Scientist: The surface our nanobody covers is a mostly helical patch on a DUF5071 domain-containing protein from Planctomycetia, with aromatic and aliphatic side chains alongside several acidic ones.

The target sequence is: MTIDDDLIIRSKFDCEKVDRLIQRGYPAVAAHIPNMFQWLQDMNWPVAKKLAPFLLSIGEPICPEIRRVFDGDDPIWKYWVIVVLLTQLPPELVQPFRPDLERLATSPTPAEQAELLDEAAADLLDQLDSAPN

The starting nanobody is: QVQLVESGGGLVQPGRSLRLSCAASGYLFRVLPMAWYRQAPGKQRELVASINRRGHTNYADSVKGRFTISRDNGKNTVYLQMNSLKPEDTAVYYCNVLYLDYWGQGTQVTVSS

This is the structural model for those sequences.
């Protein structure tokens, strides 16, 4: 699948493009997943509110972008990815992120602690540990 | 999975007060953004108030100064204190995890003479 330049989201208010992406669906929009992830940096953005449930519905194919967020340096983006994606994905898809969650819970940077990533990560680990096998 | 149970609704006269409660079960409550929505007959569901993980609140213009959202992370509970109630506040009130599709069953508030 290739990028459709007319479907690149360029504004936090561009909900018409988000609606068109959702209408086309996965796998047709697979090449747009990285662009869609950029707009989860603030869930207050109108585009983010529409994108999060759509990305969640795709499932495993979004995990490489989750990895890129966790490898990066944006604590607010990590917070939202935990809250709107990782809490709802099947536990088996979350397990590869356990080392990242453990680091956040025990050794947060000051910026990460200011965003409550240590608490969010600890609580998500508790959720994972309580899930039925 | 987060489960939400609202309570505290009822029939009250204009100018009176009610306090709604939302008991949450599940993980991550203390870091989840929480909200109250309401839906009046024939209208779309609308955001009434929200409270983020740090306790910052937002309110619909129609309720500012009359309604207060609060949270008690020790009890996994969100509250909506509703003062100076008006007939136009009549609606089913829903607790919600903001930006997620976790909703309670709703509690009816009726403001009438």
């Amino acid at each position: 699948m290739t990028i459709d330049d007319d479907l690149i989201i360029r504004s936090k208010f561009d909900c018409e493009k988000v609606d068109r992406l959702i209408q086309r669906g996965y796998p047709a929009v697979a090449a747009h997943i990285p662009n869609m992830f950029q707009w989860l940096q603030d869930m207050n953005w109108p585009v983010a509110k529409k994108l999060a449930p759509f990305l969640l519905s795709i499932g495993e194919p979004i995990c490489p972008e989750i990895r890129r967020v966790f490898d990066g340096d944006d604590p607010i983006w990590k917070y939202w990815v935990i809250v709107v994606l990782l809490t709802q994905l099947p536990p088996e898809l979350v397990q590869p992120f356990r080392p990242d969650l453990e680091r956040l819970a025990t050794s947060p940077t000051p910026a990460e602690q200011a965003e409550l990533l240590d608490e969010a990560a600890a609580d998500l680990l508790d959720q994972l540990d309580s899930a039925p096998n | 999975q987060v489960q939400l149970v609202e309570s505290g609704g009822g029939l009250v006269q204009p100018g009176r007060s009610l306090r709604l409660s939302c008991a949450a079960s599940g993980y991550l409550f203390r870091v989840l953004p929480m909200a109250w929505y309401r839906q009046a007959p024939g209208k779309q569901r609308e955001l009434v108030a929200s409270i983020n993980r740090r306790g910052h609140t937002n309110y619909a213009d129609s309720v500012k100064g009359r309604f207060t959202i609060s949270r008690d992370n020790g009890k996994n509970t969100v509250y909506l204190q509703m003062n100076s109630l008006k007939p136009e506040d009549t609606a089913v009130y829903y607790c919600n995890v903001l930006y997620l599709d976790y909703w309670g069953q709703g509690t009816q508030v009726t403001v009438s003479s």

Colleague: All structures and outcomes here are computed, with a model's rating of the interface standing in for measured binding. Numbering runs sequentially along each chain, without an antibody scheme. Each trial mutates the baseline, the best binder so far.

Scientist: What does V31Y in CDR1 do?

Colleague: It is predicted to diminish binding sharply. The binder's Val31 lies against target Glu119 and Ala120, its backbone hydrogen-bonding to target Tyr79. Tyrosine yields no reliable docked structure, perhaps because the ring is too large for that space.

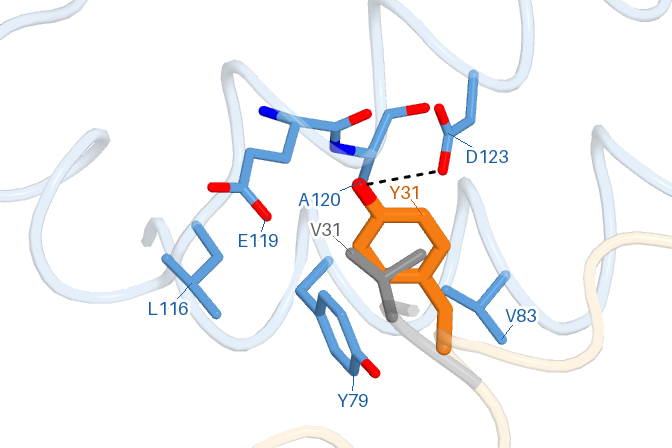
V31Y near target Tyr79, Glu119 and Ala120, with the old side chain gray, the new one orange and the target blue. Each close-up shows one of several predicted models, with close polar atoms joined by dashes; the discussion ignores those that don't recur across predictions.

Scientist: And Y99F, in CDR3?

Colleague: That is superior by the score and becomes the baseline. Phenylalanine keeps tyrosine's contacts with target Met43, Asn44, Lys49 and Trp80, giving up only a hydrogen bond to Asn44. The ring seems to be what matters, though the contacts don't explain the gain.

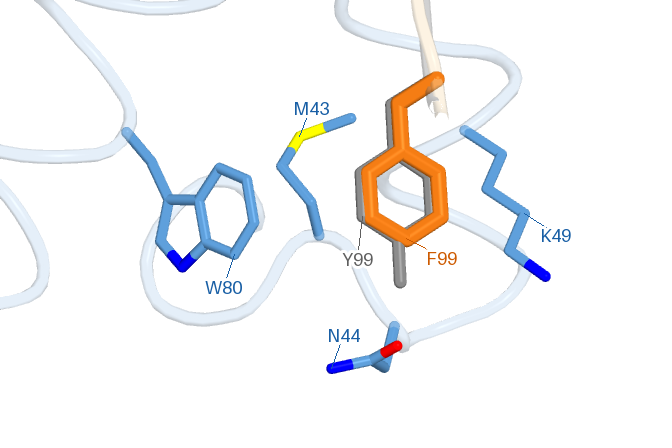
Y99F among target Met43, Asn44, Lys49 and Trp80.

Scientist: How about P33R/L100M?

Colleague: Expect a much weaker binder. In the baseline, CDR1's Pro33 rests on target Trp80, and CDR3's Leu100 on target Val84 and Gln88. The variant cannot be placed with confidence. A long, charged arginine may suit Trp80 poorly here, but either mutation could be responsible.

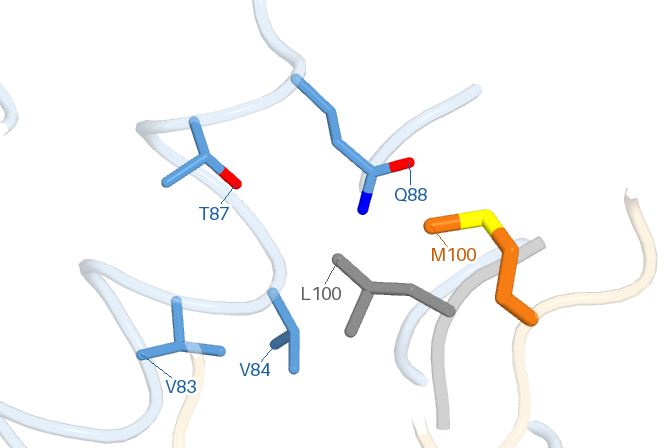
L100M near target Val84 and Gln88, with the variant laid onto the earlier pose.

Scientist: What about L100I alone?

Colleague: It is inferior by the score. Isoleucine still meets target Val84 and Gln88 and adds Val83, while the binder's Leu28 gains target Ala120. Those extra contacts don't account for a decline; branching nearer the backbone may fit less comfortably.

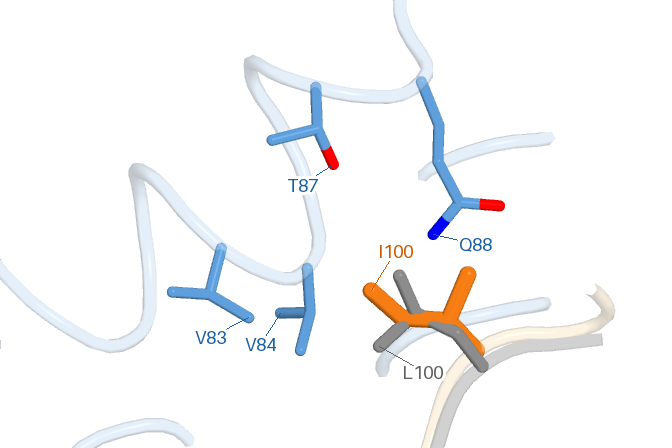
L100I beside target Val83, Val84, Thr87 and Gln88.

Scientist: How does P33S fare?

Colleague: Predicted binding falls steeply. Serine loses proline's contact with target Trp80. The binder's Arg30 also loses its salt bridge to target Asp123, although its Tyr102 gains a hydrogen bond to target Gln88. Proline probably provides both a nonpolar face and loop rigidity.

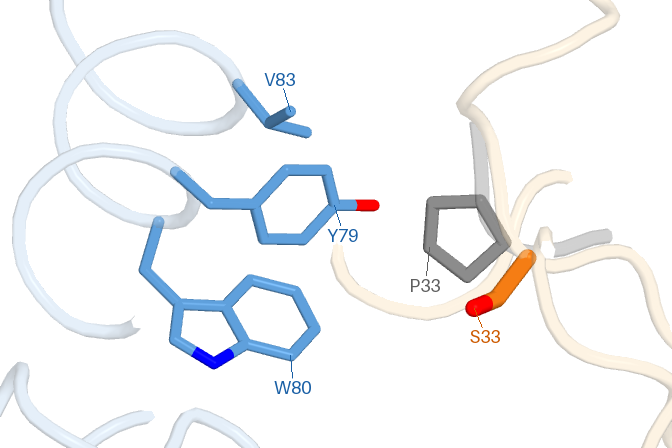
P33S beside target Tyr79, Trp80 and Val83.

Scientist: What happens with F99K?

Colleague: It is far inferior by the score, and the binder docks differently. Lysine leaves phenylalanine's site between target Met43, Lys49 and Trp80 to lie along Tyr79 and Trp80, bonding to Asn44 and Glu115. Even a new salt bridge with Glu115 apparently cannot replace the ring.

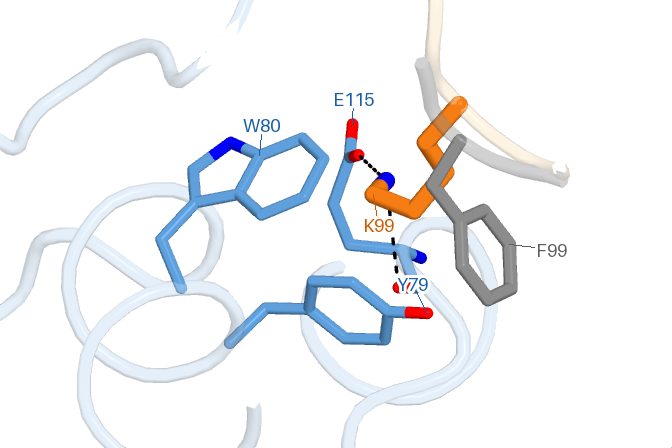
F99K near target Tyr79, Trp80 and Glu115, with the old binder laid onto the new pose.

Scientist: And Y27K, in CDR1?

Colleague: This is predicted to boost binding, so it joins the baseline. Tyrosine touches target Asp126, Gln127 and Ser130, hydrogen-bonding to the last. Lysine gives up Ser130 but forms a salt bridge with Asp126, and the binder's Leu28 gains target Gln127. A positive charge plausibly suits this acidic helix better.

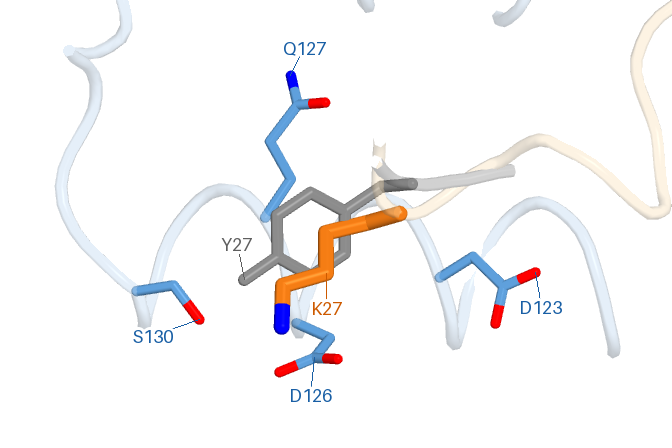
Y27K beside target Asp123, Asp126, Gln127 and Ser130.

Scientist: What does V31T/L32Y give?

Colleague: The expected result is a weaker binder. Threonine retains valine's contacts, and tyrosine settles against target Val83, which leucine only grazes. The binder's Tyr102 gains a hydrogen bond to target Gln88, but its Lys27 loses target Gln127, and its Leu28 loses target Thr87 and Leu124. CDR1 may sit less snugly, through either mutation.

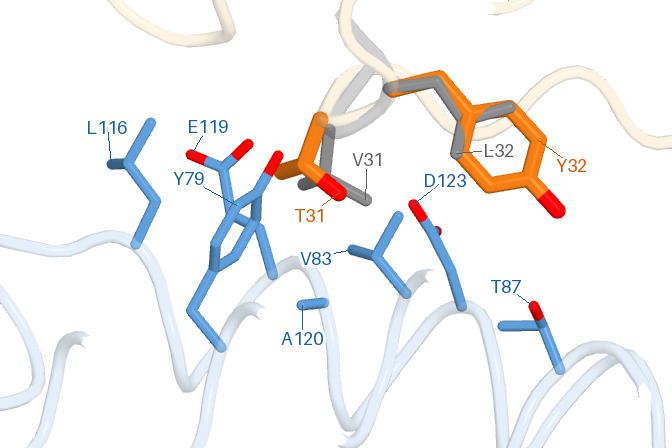
V31T/L32Y near target Tyr79, Val83, Thr87, Glu119 and Ala120.

Scientist: How about P33W/R53E?

Colleague: The pair is predicted to diminish binding greatly, and no dependable pose emerges. In the baseline, CDR2's Arg53 lies on target Tyr79 and Leu116 and grips Glu115 through a salt bridge and a hydrogen bond to its backbone. Glutamate could repel Glu115, and tryptophan could crowd target Trp80; their effects can't be separated.

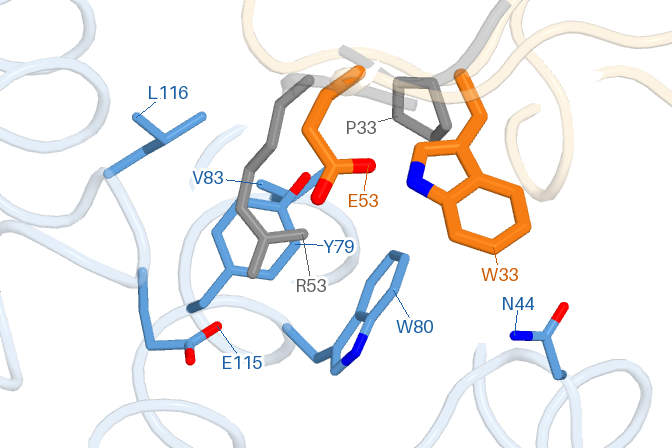
P33W/R53E near target Tyr79, Trp80, Glu115 and Leu116.

Scientist: And R53T by itself?

Colleague: By the score it is far inferior, with the docking left uncertain. Threonine is short and neutral, so it presumably cannot reproduce arginine's hold on target Glu115.

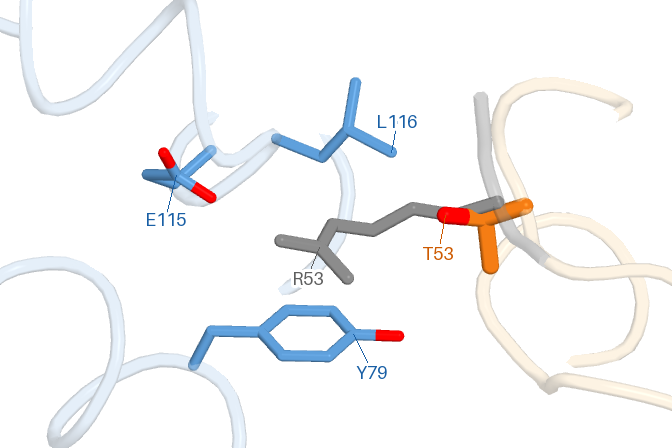
R53T beside target Tyr79, Glu115 and Leu116.

Scientist: What comes of R30V, in CDR1?

Colleague: It is expected to be a much weaker binder. Arginine forms salt bridges with target Glu119 and Asp123, whereas valine merely brushes Glu119. That acidic pair appears to need a long, positive partner.

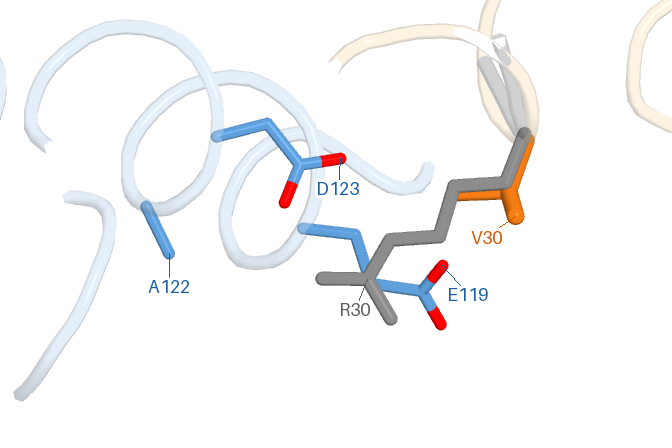
R30V beside target Glu119, Ala122 and Asp123.

Scientist: How does L32F/R54K do?

Colleague: It is expected to be a stronger binder, and both mutations carry forward. Phenylalanine presses against target Val83 and Thr87, where leucine only skims Tyr79 and Val83. In CDR2, lysine keeps arginine's bonds to target Glu115 and the Ala114 backbone, and adds packing against Glu115. The binder's Val31 trades target Glu119 for Asp123, its Arg53 loses target Leu116, and its Tyr102 hydrogen-bonds to target Gln88. Closer packing may explain the gain, but neither mutation can be credited alone.

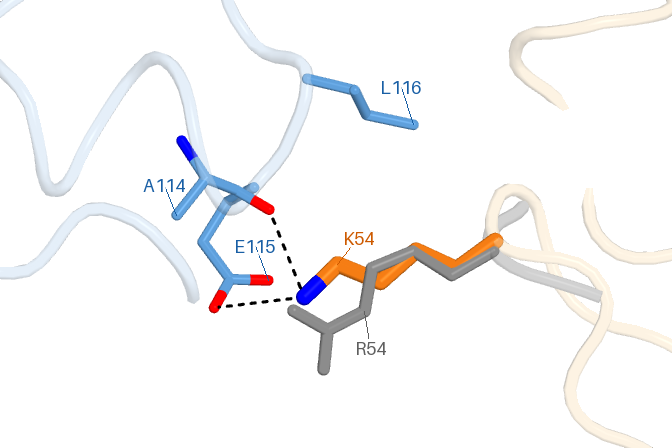
R54K beside target Ala114, Glu115 and Leu116.

Scientist: What about V31G?

Colleague: That is predicted to diminish binding. Glycine keeps the backbone hydrogen bond to target Tyr79 but loses valine's packing against Ala120 and Asp123, and the binder's Lys27 loses packing with target Asp126. Together with the tyrosine result, this suggests a space sized for a compact side chain.

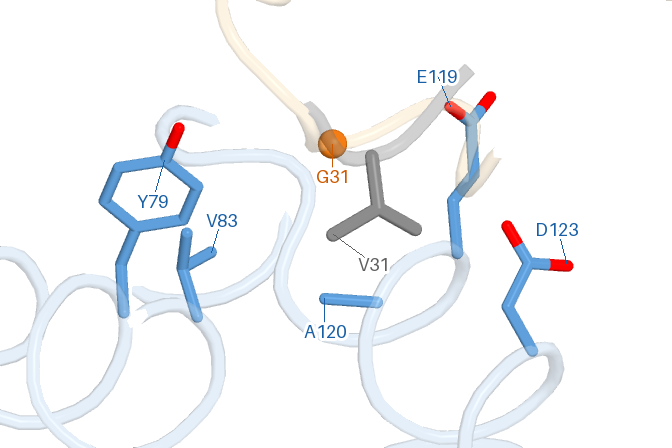
V31G near target Tyr79, Ala120 and Asp123.

Scientist: And R53L?

Colleague: It ranks as far inferior by the score. Leucine touches target Tyr79 and Leu116, but both of arginine's bonds to Glu115 disappear. Nonpolar contact seems a poor substitute for them.

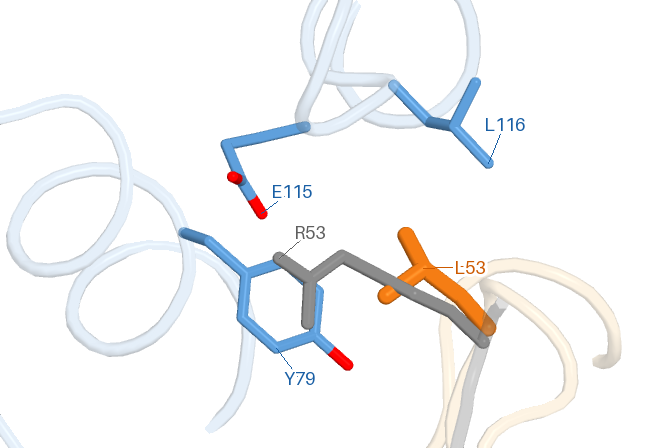
R53L beside target Tyr79, Glu115 and Leu116.

Scientist: What does R53V/Y102T do?

Colleague: Expect a weaker binder. Valine likewise meets target Tyr79 and Leu116 without bonding to Glu115. In CDR3, threonine loses tyrosine's packing and hydrogen bond with target Gln88. Either loss could matter, and the contacts don't explain why the decline is milder than with R53L.

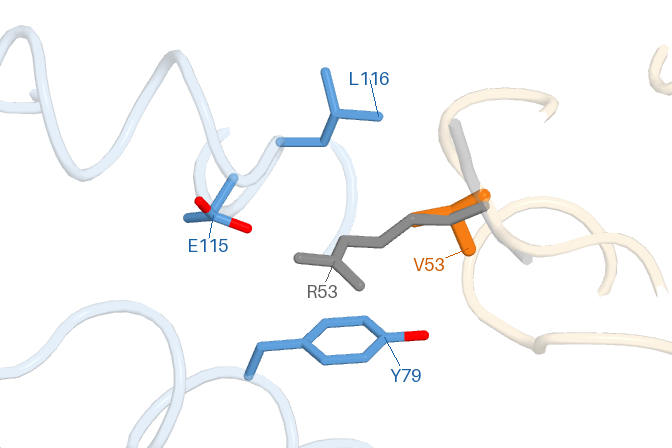
R53V beside target Tyr79, Glu115 and Leu116.

Scientist: And F99Y?

Colleague: It is about level by the score, so the baseline keeps phenylalanine. Tyrosine restores the hydrogen bond to target Asn44 with the same ring contacts. Phenylalanine's earlier advantage doesn't recur in this background, suggesting the ring counts for more than the hydroxyl.

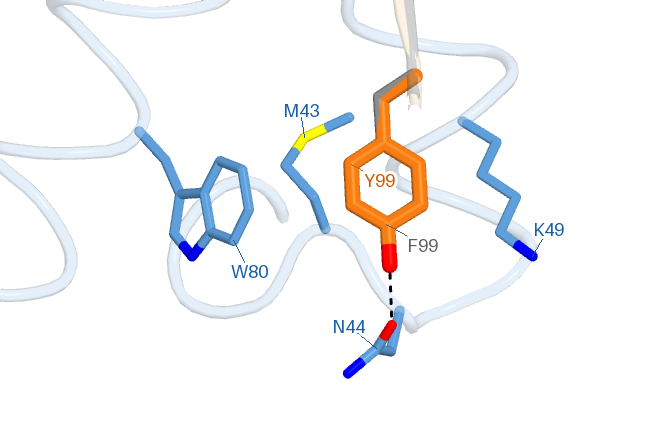
F99Y among target Met43, Asn44, Lys49 and Trp80.

Scientist: Which design is best overall?

Colleague: The one carrying Y27K/L32F/R54K/Y99F. It is expected to be a much stronger binder than the starting nanobody, and its interface is modelled with confidence.

Its sequence is: QVQLVESGGGLVQPGRSLRLSCAASGKLFRVFPMAWYRQAPGKQRELVASINRKGHTNYADSVKGRFTISRDNGKNTVYLQMNSLKPEDTAVYYCNVLFLDYWGQGTQVTVSS

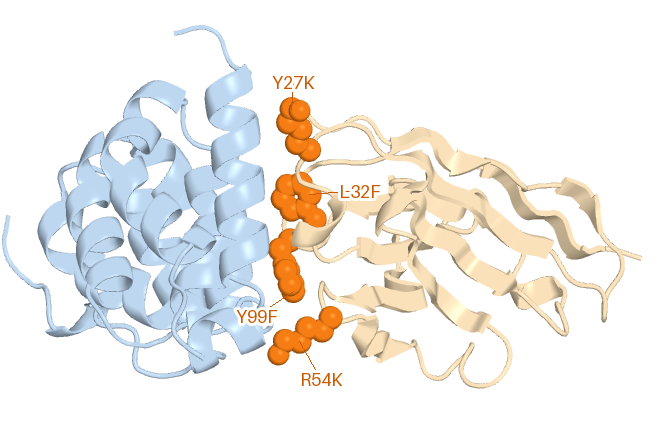
The final complex, with the target pale blue, the binder pale orange and side chains that differ from the start as orange spheres.

Scientist: So what does this target want from a binder?

Colleague: The predictions favor positive side chains facing its acids: binder Lys27 at target Asp126, Arg30 at Glu119 and Asp123, and Arg53 at Glu115. Binder position 54 also pairs with Glu115, using lysine or arginine.

For packing, they favor an aromatic ring at binder position 99 and proline at 33, both against target Trp80, compact valine at 31 against target Ala120, and leucine over isoleucine at 100 against target Val84. Binder Leu28, Phe32 and Tyr102 complete the interface, though none is tested alone.

They argue against removing the charge at binder positions 30 or 53, putting lysine at 99, replacing Pro33, or making position 31 either bulky or bare.